# Ester cyclase and a nanobody: reading an interface one substitution at a time

The target is an ester cyclase from Afipia, and the binder is a nanobody; residues are numbered sequentially along each chain as shown.

Target sequence: MSQPVSSTRRGFLIALALAGSVTQAFAQNTGAHLEANKAVVRTVIEEVQRDGNFANFEKLFAASYVDRTAFPGFANDREGTRNVYLTLRKAFPGFRAVIHRQVAEGDLVTSHKTYHGKHLGEFNGVAPTGRDITFEAIDIMRVRDGQITDHWGVTDIGSLMRQISAR

Starting binder sequence: EVQLQASGGGLVQAGGSLRLSCAASRSISSFTFVGWYRQAPGKQRELVASINFLGYINYPDSVKGRFAISRDNAENTVYLQMNSLKPEDTAVYYCNTKLGYDQEFWGQGTQVTVSS

The predicted pose of the binder on its target:
Amino acid sequence: MSQPVSSTRRGFLIALALAGSVTQAFAQNTGAHLEANKAVVRTVIEEVQRDGNFANFEKLFAASYVDRTAFPGFANDREGTRNVYLTLRKAFPGFRAVIHRQVAEGDLVTSHKTYHGKHLGEFNGVAPTGRDITFEAIDIMRVRDGQITDHWGVTDIGSLMRQISAR
Amino acid sequence: EVQLQASGGGLVQAGGSLRLSCAASRSISSFTFVGWYRQAPGKQRELVASINFLGYINYPDSVKGRFAISRDNAENTVYLQMNSLKPEDTAVYYCNTKLGYDQEFWGQGTQVTVSS
Repeated sequence: MSQPVSSTRRGFLIALALAGSVTQAFAQNTGAHLEANKAVVRTVIEEVQRDGNFANFEKLFAASYVDRTAFPGFANDREGTRNVYLTLRKAFPGFRAVIHRQVAEGDLVTSHKTYHGKHLGEFNGVAPTGRDITFEAIDIMRVRDGQITDHWGVTDIGSLMRQISAR
Repeated sequence: EVQLQASGGGLVQAGGSLRLSCAASRSISSFTFVGWYRQAPGKQRELVASINFLGYINYPDSVKGRFAISRDNAENTVYLQMNSLKPEDTAVYYCNTKLGYDQEFWGQGTQVTVSS
């Protein structure tokens, strides 16, 4: 159906919406796609970012994946993203992500998260402080064919630096 | 505005070592990326070491195991230790830094000459 996804079918179907099945099936199909995409992203966050488990990493990230907001110094491909989380886990043993909310539209999934850990390795030239840290991130991932193809994100590194530099 | 000054170059025999320094006019803890590059006559400038604000370090295969980048926030300086030097390491070495994602600054170069 190349029509707008408005429930109208114009007229749509207004009487048939009362009979129900076509409109409900369309909504369920669209909703199922969005929920499947959220599940892919949730799986990445929970396996990689929460648990440090990279066993399914190449199944979850497409070979064509590009990080559109890669931190300077990391490659913008799958390996660069792996290295971001390995680097964070070295400085912050116990590093984990907690998802607070996700929204999906089209092929995009937005996640609001907090990251947690304990500062036990050197980070940005700052010696380990032993402090528990918490900082926020929001990202958007594009999902195509059950794999992540793109990432955009912002991460509150400023808050992290204030926590480990505080007197 | 960031000013960078690379120093520590010189003439050394093959197999020798040199340590380059990149002193910054601004706190290096504010840099998201610091890189050492080199350029030999007639060649394009190439990266030989980098360290970013997460502490992630990169080396190309041509220098891996021989060169080591480090930073010292108290001295406001980034270092390049170059060991087991070869004549093909002869070049002008530059330090480079980034603030944020896209502000980039280059230092003046320092000449390294490795005699056979």

All the structures and binding outcomes discussed here are computed predictions; none has been measured.

## 1. F33W + L54I + Y56D

Would the F33W + L54I + Y56D variant hurt the binder's grip on the target? Consider what the three binder residues do first. Phe33, in CDR1, packs against the target's Pro72 and Gly73. Leu54, in CDR2, sits among Phe71, Phe74, Leu88 and Phe123. Tyr56, also in CDR2, packs on Phe74 and Asn83 and hydrogen-bonds to Asn83.

Yes, it is predicted to weaken binding badly. The model finds no reliable placement for the variant, so there are no new contacts to read. One plausible contributor is Asp56, which swaps a large aromatic ring for a small charged group beside Phe74, but the three substitutions cannot be separated. The best design so far is still the starting one.

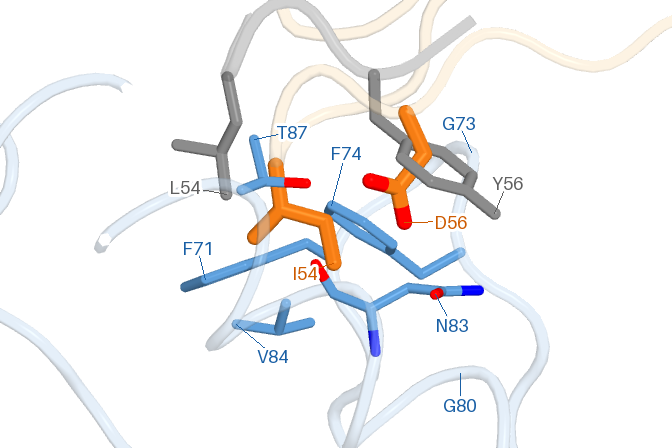
Close-up of L54I and Y56D, laid onto the earlier design's pose, with the old side chains in gray, the new ones in orange and target residues including Phe71, Phe74 and Asn83 in blue. Dashes in these pictures mark polar contacts in a single prediction; the text goes by what most predictions agree on, which may be fewer bonds.

## 2. T32D + F53Y + Y101F

Relative to the best design so far, would T32D + F53Y + Y101F be expected to raise or lower binding to the target? Thr32 packs on the target's Pro72. Phe53 packs on Phe71 and Ile157, while its backbone hydrogen-bonds to the backbone of Asn124. Tyr101, in CDR3, packs on Phe71 and Pro72.

Lower it, most likely, and by a large margin. Again the predicted complex is too uncertain to give contacts. Asp32 would put a negative charge next to a proline that offers it no partner, which may contribute; the trial cannot say how much each substitution matters. The starting design stays in place.

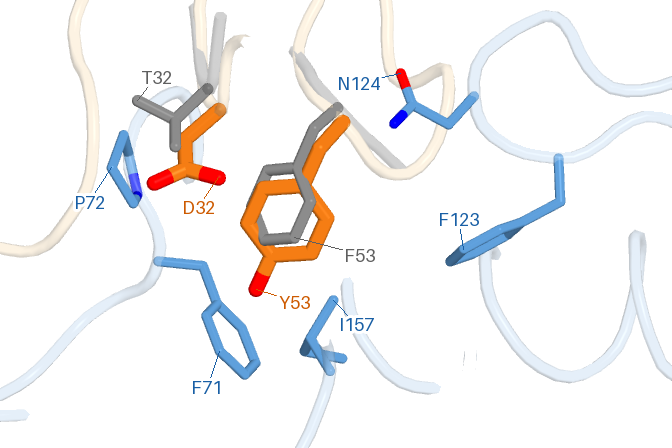
Close-up of T32D and F53Y near the target's Phe71, Pro72, Phe123, Asn124 and Ile157.

## 3. N52I + F53T + Y56A

We are trying to decide which designs to keep, so should the N52I + F53T + Y56A variant bind the target worse than the best design so far? Asn52 uses its side chain to hydrogen-bond to the backbone of Pro72, and it packs on Phe74. Phe53 and Tyr56 still have the roles just described, against Phe71 and Ile157 and against Phe74 and Asn83.

Yes, far worse, according to the prediction. No dependable pose emerges. The likely reason is a combined loss: Ile52 cannot make a side-chain hydrogen bond, and Thr53 and Ala56 are much smaller than the rings they replace. Which loss counts most remains open, and the variant is set aside.

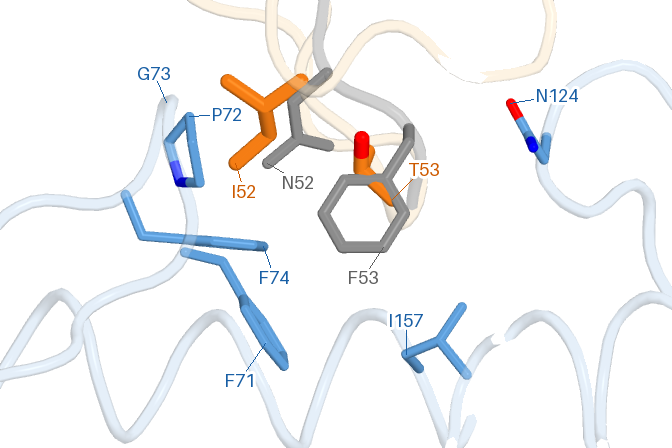
Close-up of N52I and F53T, laid onto the earlier design's pose, near the target's Phe71, Pro72, Phe74, Asn124 and Ile157.

## 4. L54S

Would L54S leave the binder binding the target any differently from the best design so far? This time one residue changes alone. Leu54 reaches four target residues: Phe71, Phe74, Leu88 and Phe123.

Yes, more weakly, the model suggests, though the drop is less severe than in the trials above. Ser54 keeps only Phe123. Elsewhere, the binder's Phe53 gains packing on Phe123, and Arg71 gains a hydrogen bond to the backbone of Asn124, but these gains evidently do not make up the difference. A short, polar side chain is probably a poor filler for a greasy pocket. Leu54 stays.

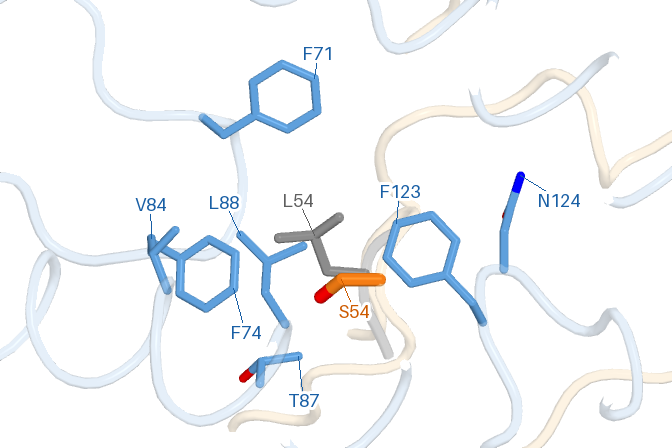
Close-up of L54S near the target's Phe71, Phe74, Leu88 and Phe123.

## 5. F33H + Y101L

Would ordering F33H + Y101L give us a better binder than we have now? Phe33 lies on Pro72 and Gly73 of the target, and Tyr101 on Phe71 and Pro72, so both substitutions touch the same proline.

No, a much worse binder is expected. The modelling cannot place this variant with confidence. Histidine is more polar than phenylalanine, and leucine lacks tyrosine's ring, so packing around Pro72 may suffer; the pair does not reveal which change is responsible. The starting design is kept.

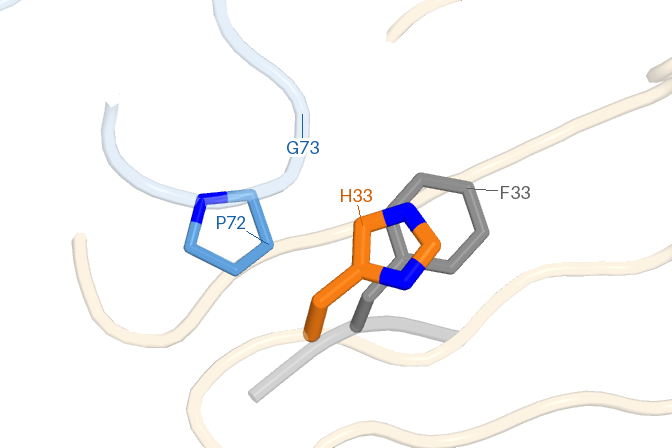
Close-up of F33H near the target's Pro72 and Gly73.

## 6. F33R + N52M

Would the F33R + N52M variant hurt the binder's grip on the target? Phe33 supplies an apolar surface against Pro72 and Gly73. Asn52 supplies the hydrogen bond to the backbone of Pro72, along with packing on Phe74.

Yes, it is predicted to weaken binding strongly, and once more the pose is unresolved. Arg33 brings charge to an apolar contact, while Met52 gives up the side-chain hydrogen bond. Either could plausibly do harm, and the two are not tested apart. Nothing is carried forward.

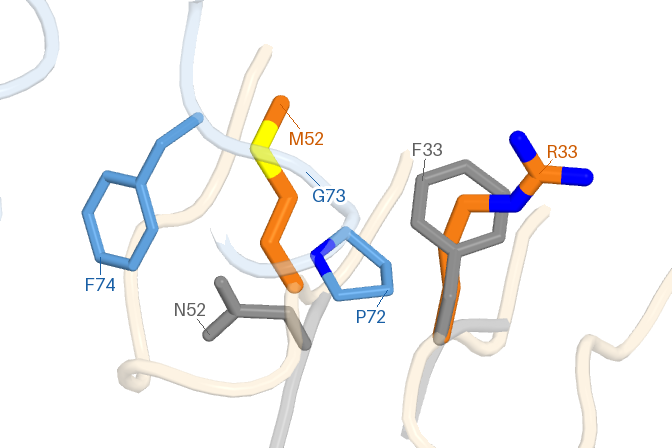
Close-up of F33R and N52M, laid onto the earlier design's pose, near the target's Pro72, Gly73 and Phe74.

## 7. F53Y + Y56L + Y101L

Relative to the best design so far, would F53Y + Y56L + Y101L be expected to raise or lower binding to the target? Phe53 packs on Phe71 and Ile157, Tyr56 pairs with Asn83 beside Phe74, and Tyr101 covers Phe71 and Pro72.

Lower it, most likely, and greatly. The variant's arrangement on the target is not predicted reliably. Leu56 can still offer apolar bulk but cannot hydrogen-bond to Asn83, which may be part of the cost. With three substitutions together, that is only a suspicion. The starting design remains the reference.

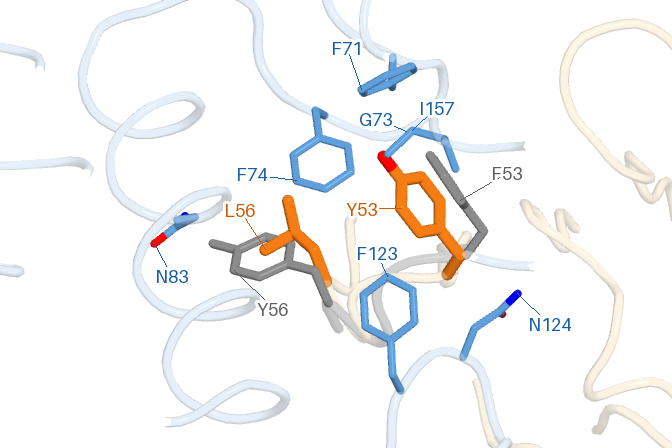
Close-up of F53Y and Y56L near the target's Phe71, Phe74, Asn83, Asn124 and Ile157.

## 8. Y101W

We still have to decide which designs to keep, so should the Y101W variant bind the target worse than the best design so far? Tyr101 packs on Phe71 and Pro72, and here it changes by itself.

No, about the same, by prediction. Trp101 packs on the same two target residues. The simplest reading is that one large aromatic side chain stands in for another at this spot. With no gain to justify a switch, Tyr101 is retained.

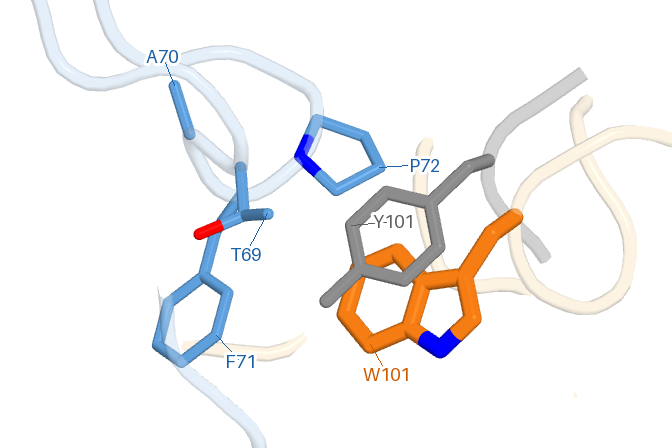
Close-up of Y101W near the target's Phe71 and Pro72.

## 9. F33G

Would F33G leave the binder binding the target any differently from the best design so far? Phe33 has changed before, but always in company. Now its packing on Pro72 and Gly73 is tested alone.

Yes, far more weakly, the prediction says, and no trustworthy pose is found. Glycine has no side chain to pack with, so the lost apolar bulk is the likely cause. This single substitution marks position 33 as important in its own right. Phe33 is kept.

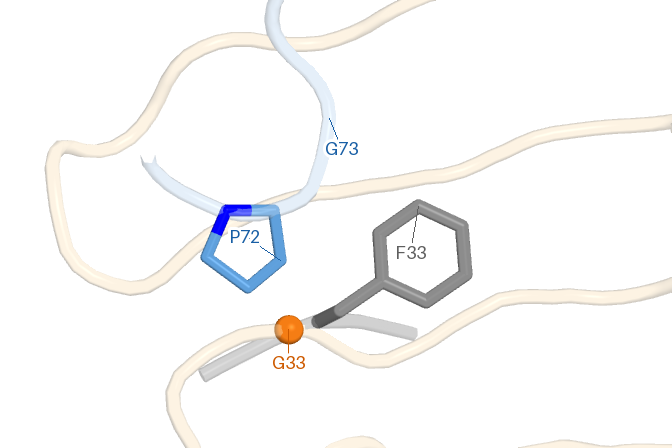
Close-up of F33G near the target's Pro72 and Gly73.

## 10. V34M + N58K

Would ordering V34M + N58K give us a better binder than we have now? Neither Val34, in CDR1, nor Asn58, in CDR2, has a steady contact with the target.

Yes, a better binder is predicted. Met34 still makes no steady contact, and Lys58 only grazes the target's Gly73. Arg71 gains a hydrogen bond to the backbone of Asn124. These contacts are a thin explanation for the improvement, and the two substitutions cannot be credited separately. Both are carried forward, so the best design so far now has Met34 and Lys58.

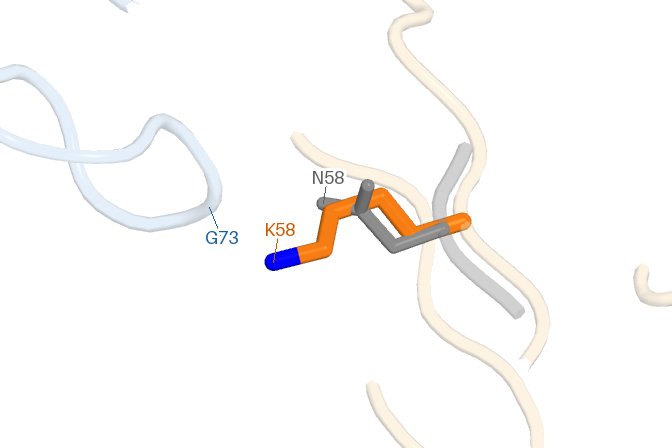
Close-up of N58K near the target's Gly73.

## 11. N52D + L54A

Would the N52D + L54A variant, built on that new design, hurt the binder's grip on the target? Asn52 hydrogen-bonds to the backbone of Pro72 and packs on Phe74. Leu54 fills the space among Phe71, Phe74, Leu88 and Phe123.

Yes, it is predicted to weaken binding by a wide margin, with no settled pose. Ala54 is apolar but small, so it probably leaves much of that space empty. Asp52 adds a charge as well, and its share of the damage is unknown. The design with Met34 and Lys58 stands.

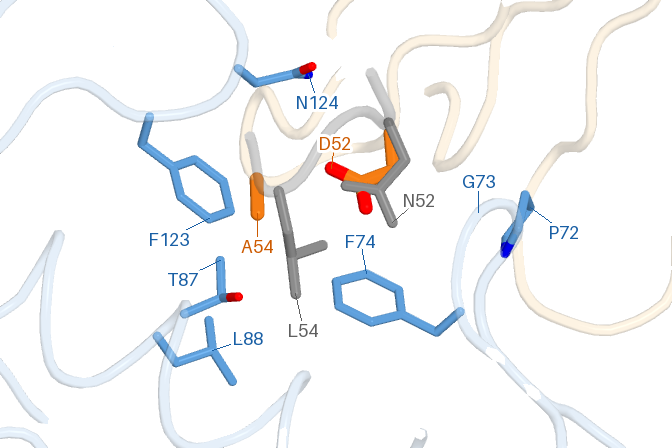
Close-up of N52D and L54A near the target's Pro72, Phe74, Leu88 and Phe123.

## 12. N52W + Y56W

Relative to the best design so far, would N52W + Y56W be expected to raise or lower binding to the target? Asn52 holds the backbone of Pro72 and touches Phe74; Tyr56 packs on Phe74 and Asn83 and hydrogen-bonds to Asn83.

Lower it, most likely, and by a lot. The binder is modelled in a different pose, where Trp52 packs on Glu122, Asn124 and Gly125, and Trp56 on Asn124, Gly125, Val126 and Met161. Two bulky side chains probably do not fit the original arrangement. Plenty of new contacts, then, but not a better predicted binder. Asn52 and Tyr56 stay.

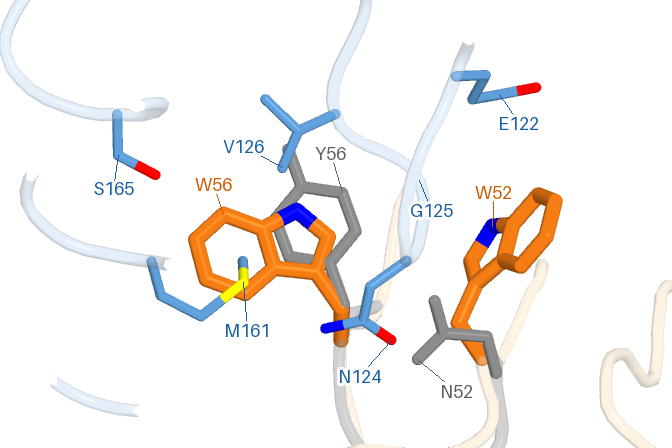
Close-up of N52W and Y56W, with the old binder laid onto the new pose, near the target's Glu122, Asn124, Gly125, Val126 and Met161.

## 13. S29I

As we choose which designs to keep, should the S29I variant bind the target worse than the best design so far? Ser29, in CDR1, hydrogen-bonds to Asn124 through its backbone.

No, about the same is expected. Ile29 keeps that backbone hydrogen bond, and Asn73 of the binder gains one to the backbone of Gly125. Because the contact at position 29 does not come from the side chain, changing the side chain plausibly matters little. Ser29 is retained.

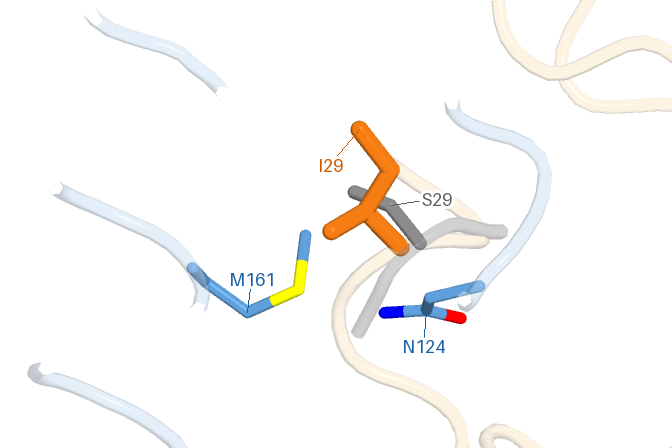
Close-up of S29I near the target's Asn124 and Met161.

## 14. F33L + L54W + G100Q

Would F33L + L54W + G100Q leave the binder binding the target any differently from the best design so far? Phe33 packs on Pro72 and Gly73, Leu54 on Phe71, Phe74, Leu88 and Phe123, and Gly100, in CDR3, only brushes Pro72.

Yes, more strongly, by prediction. Leu33 keeps both of its predecessor's contacts. Trp54 keeps all four of Leu54's and adds Val84 and Thr87, while Gln100 has no steady contact. Thr32 now reaches Phe71, and Phe53 reaches Asn124 and Met161. There are losses too, including Asn52's packing on Phe74. The larger apolar surface at 54 may help, but the credit belongs to the set. All three substitutions are carried forward.

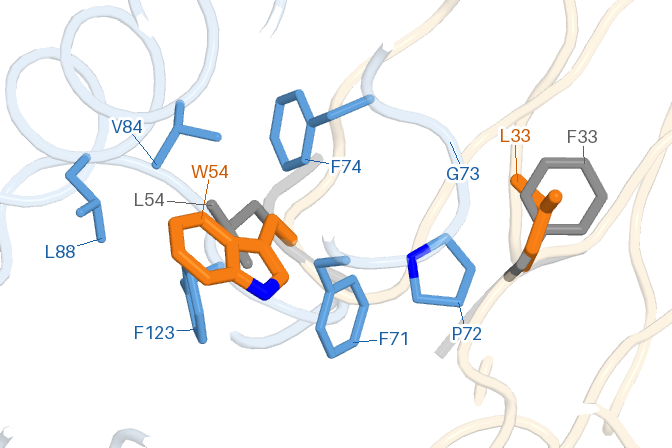
Close-up of F33L and L54W near the target's Phe71, Pro72, Gly73, Phe74, Val84, Leu88 and Phe123.

## 15. F53H

Would ordering F53H give us a better binder than we have now? In the updated design, Phe53 packs on Phe71, Phe123, Asn124, Ile157 and Met161, and keeps its backbone-to-backbone hydrogen bond with Asn124.

No, a much worse binder is predicted. His53 contacts only Asn124, by packing and a hydrogen bond. Trp54 picks up Ile157, but Ser29 and Arg71 lose hydrogen bonds to Asn124, and Thr32 loses Phe71. A more polar ring is probably a poor match for this largely apolar patch. Phe53 stays.

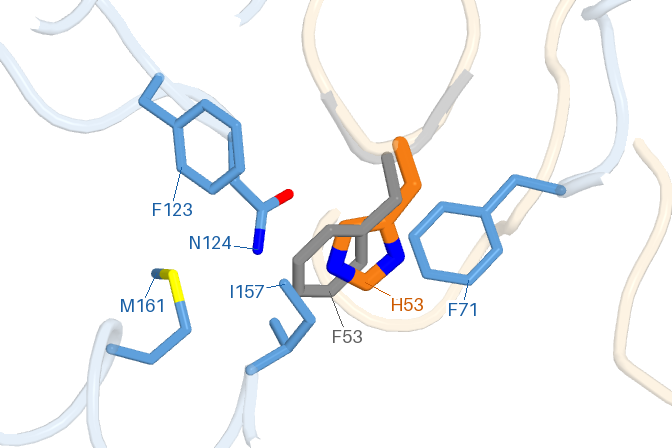
Close-up of F53H near the target's Phe71, Phe123, Asn124, Ile157 and Met161.

## 16. W54F

Would the W54F variant hurt the binder's grip on the target? Trp54 packs on six target residues: Phe71, Phe74, Val84, Thr87, Leu88 and Phe123.

No, it is predicted to improve it. Phe54 keeps Phe71, Phe74, Leu88 and Phe123 but gives up Val84 and Thr87, while Asn52 regains its packing on Phe74. A smaller aromatic ring may suit the space better, although the contacts alone do not prove it. The substitution is carried forward.

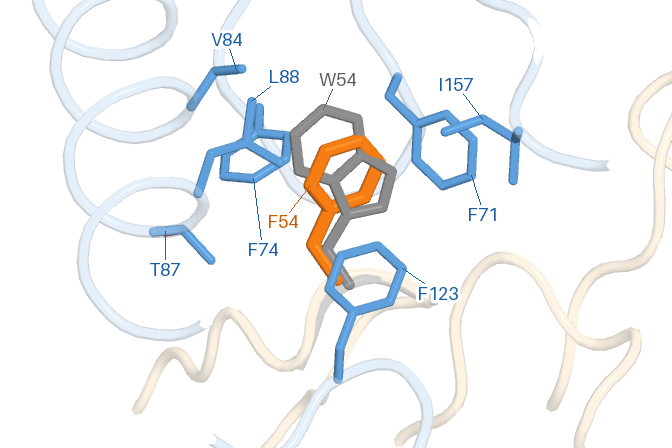
Close-up of W54F near the target's Phe71, Phe74, Val84, Thr87, Leu88 and Phe123.

## The overall best design

This last variant is the overall best, and it is predicted to bind far better than the starting design. It carries F33L + V34M + L54F + N58K + G100Q.

Final binder sequence: EVQLQASGGGLVQAGGSLRLSCAASRSISSFTLMGWYRQAPGKQRELVASINFFGYIKYPDSVKGRFAISRDNAENTVYLQMNSLKPEDTAVYYCNTKLQYDQEFWGQGTQVTVSS

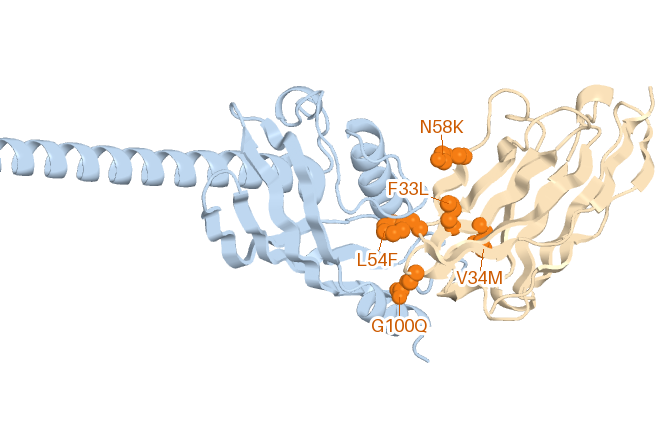
The whole final complex, with the target in pale blue, the binder in pale orange and the side chains that differ from the start as orange spheres.

## What this target wants from a binder

The predictions favor an apolar core in CDR2, set against the target's Phe71, Phe74, Leu88 and Phe123. Position 54 sits at its center and wants a large apolar side chain: phenylalanine does best, and serine alone is costly. Position 53 favors phenylalanine. Histidine alone is strongly unfavorable there, while tyrosine and threonine fail only in combinations.

At position 33, the predictions favor apolar bulk against Pro72 and Gly73. Phenylalanine serves, leucine is accepted within an improved set, and glycine alone is very damaging. Histidine, arginine and tryptophan appear only in failing combinations, so their individual costs are unclear.

Around this core, polar contacts seem worth protecting. Asn52 reaches the backbone of Pro72, and Tyr56 reaches Asn83. Every variant that changes either one fares far worse, though always alongside other substitutions. Arg71 and Asn73 hydrogen-bond to the target's Asn124 in the final model, but neither is tested by substitution. Lys58, which hydrogen-bonds to the backbone of Gly73 there, is a reasonable choice, with its credit shared with Met34.

Some positions are more forgiving. Position 29 tolerates isoleucine because its contact comes from the backbone, or so it appears, and position 101 accepts tryptophan in place of tyrosine. What the predictions advise against is shrinking or adding polarity to the side chains at 53 and 54, emptying position 33, and counting contacts as if more were always better.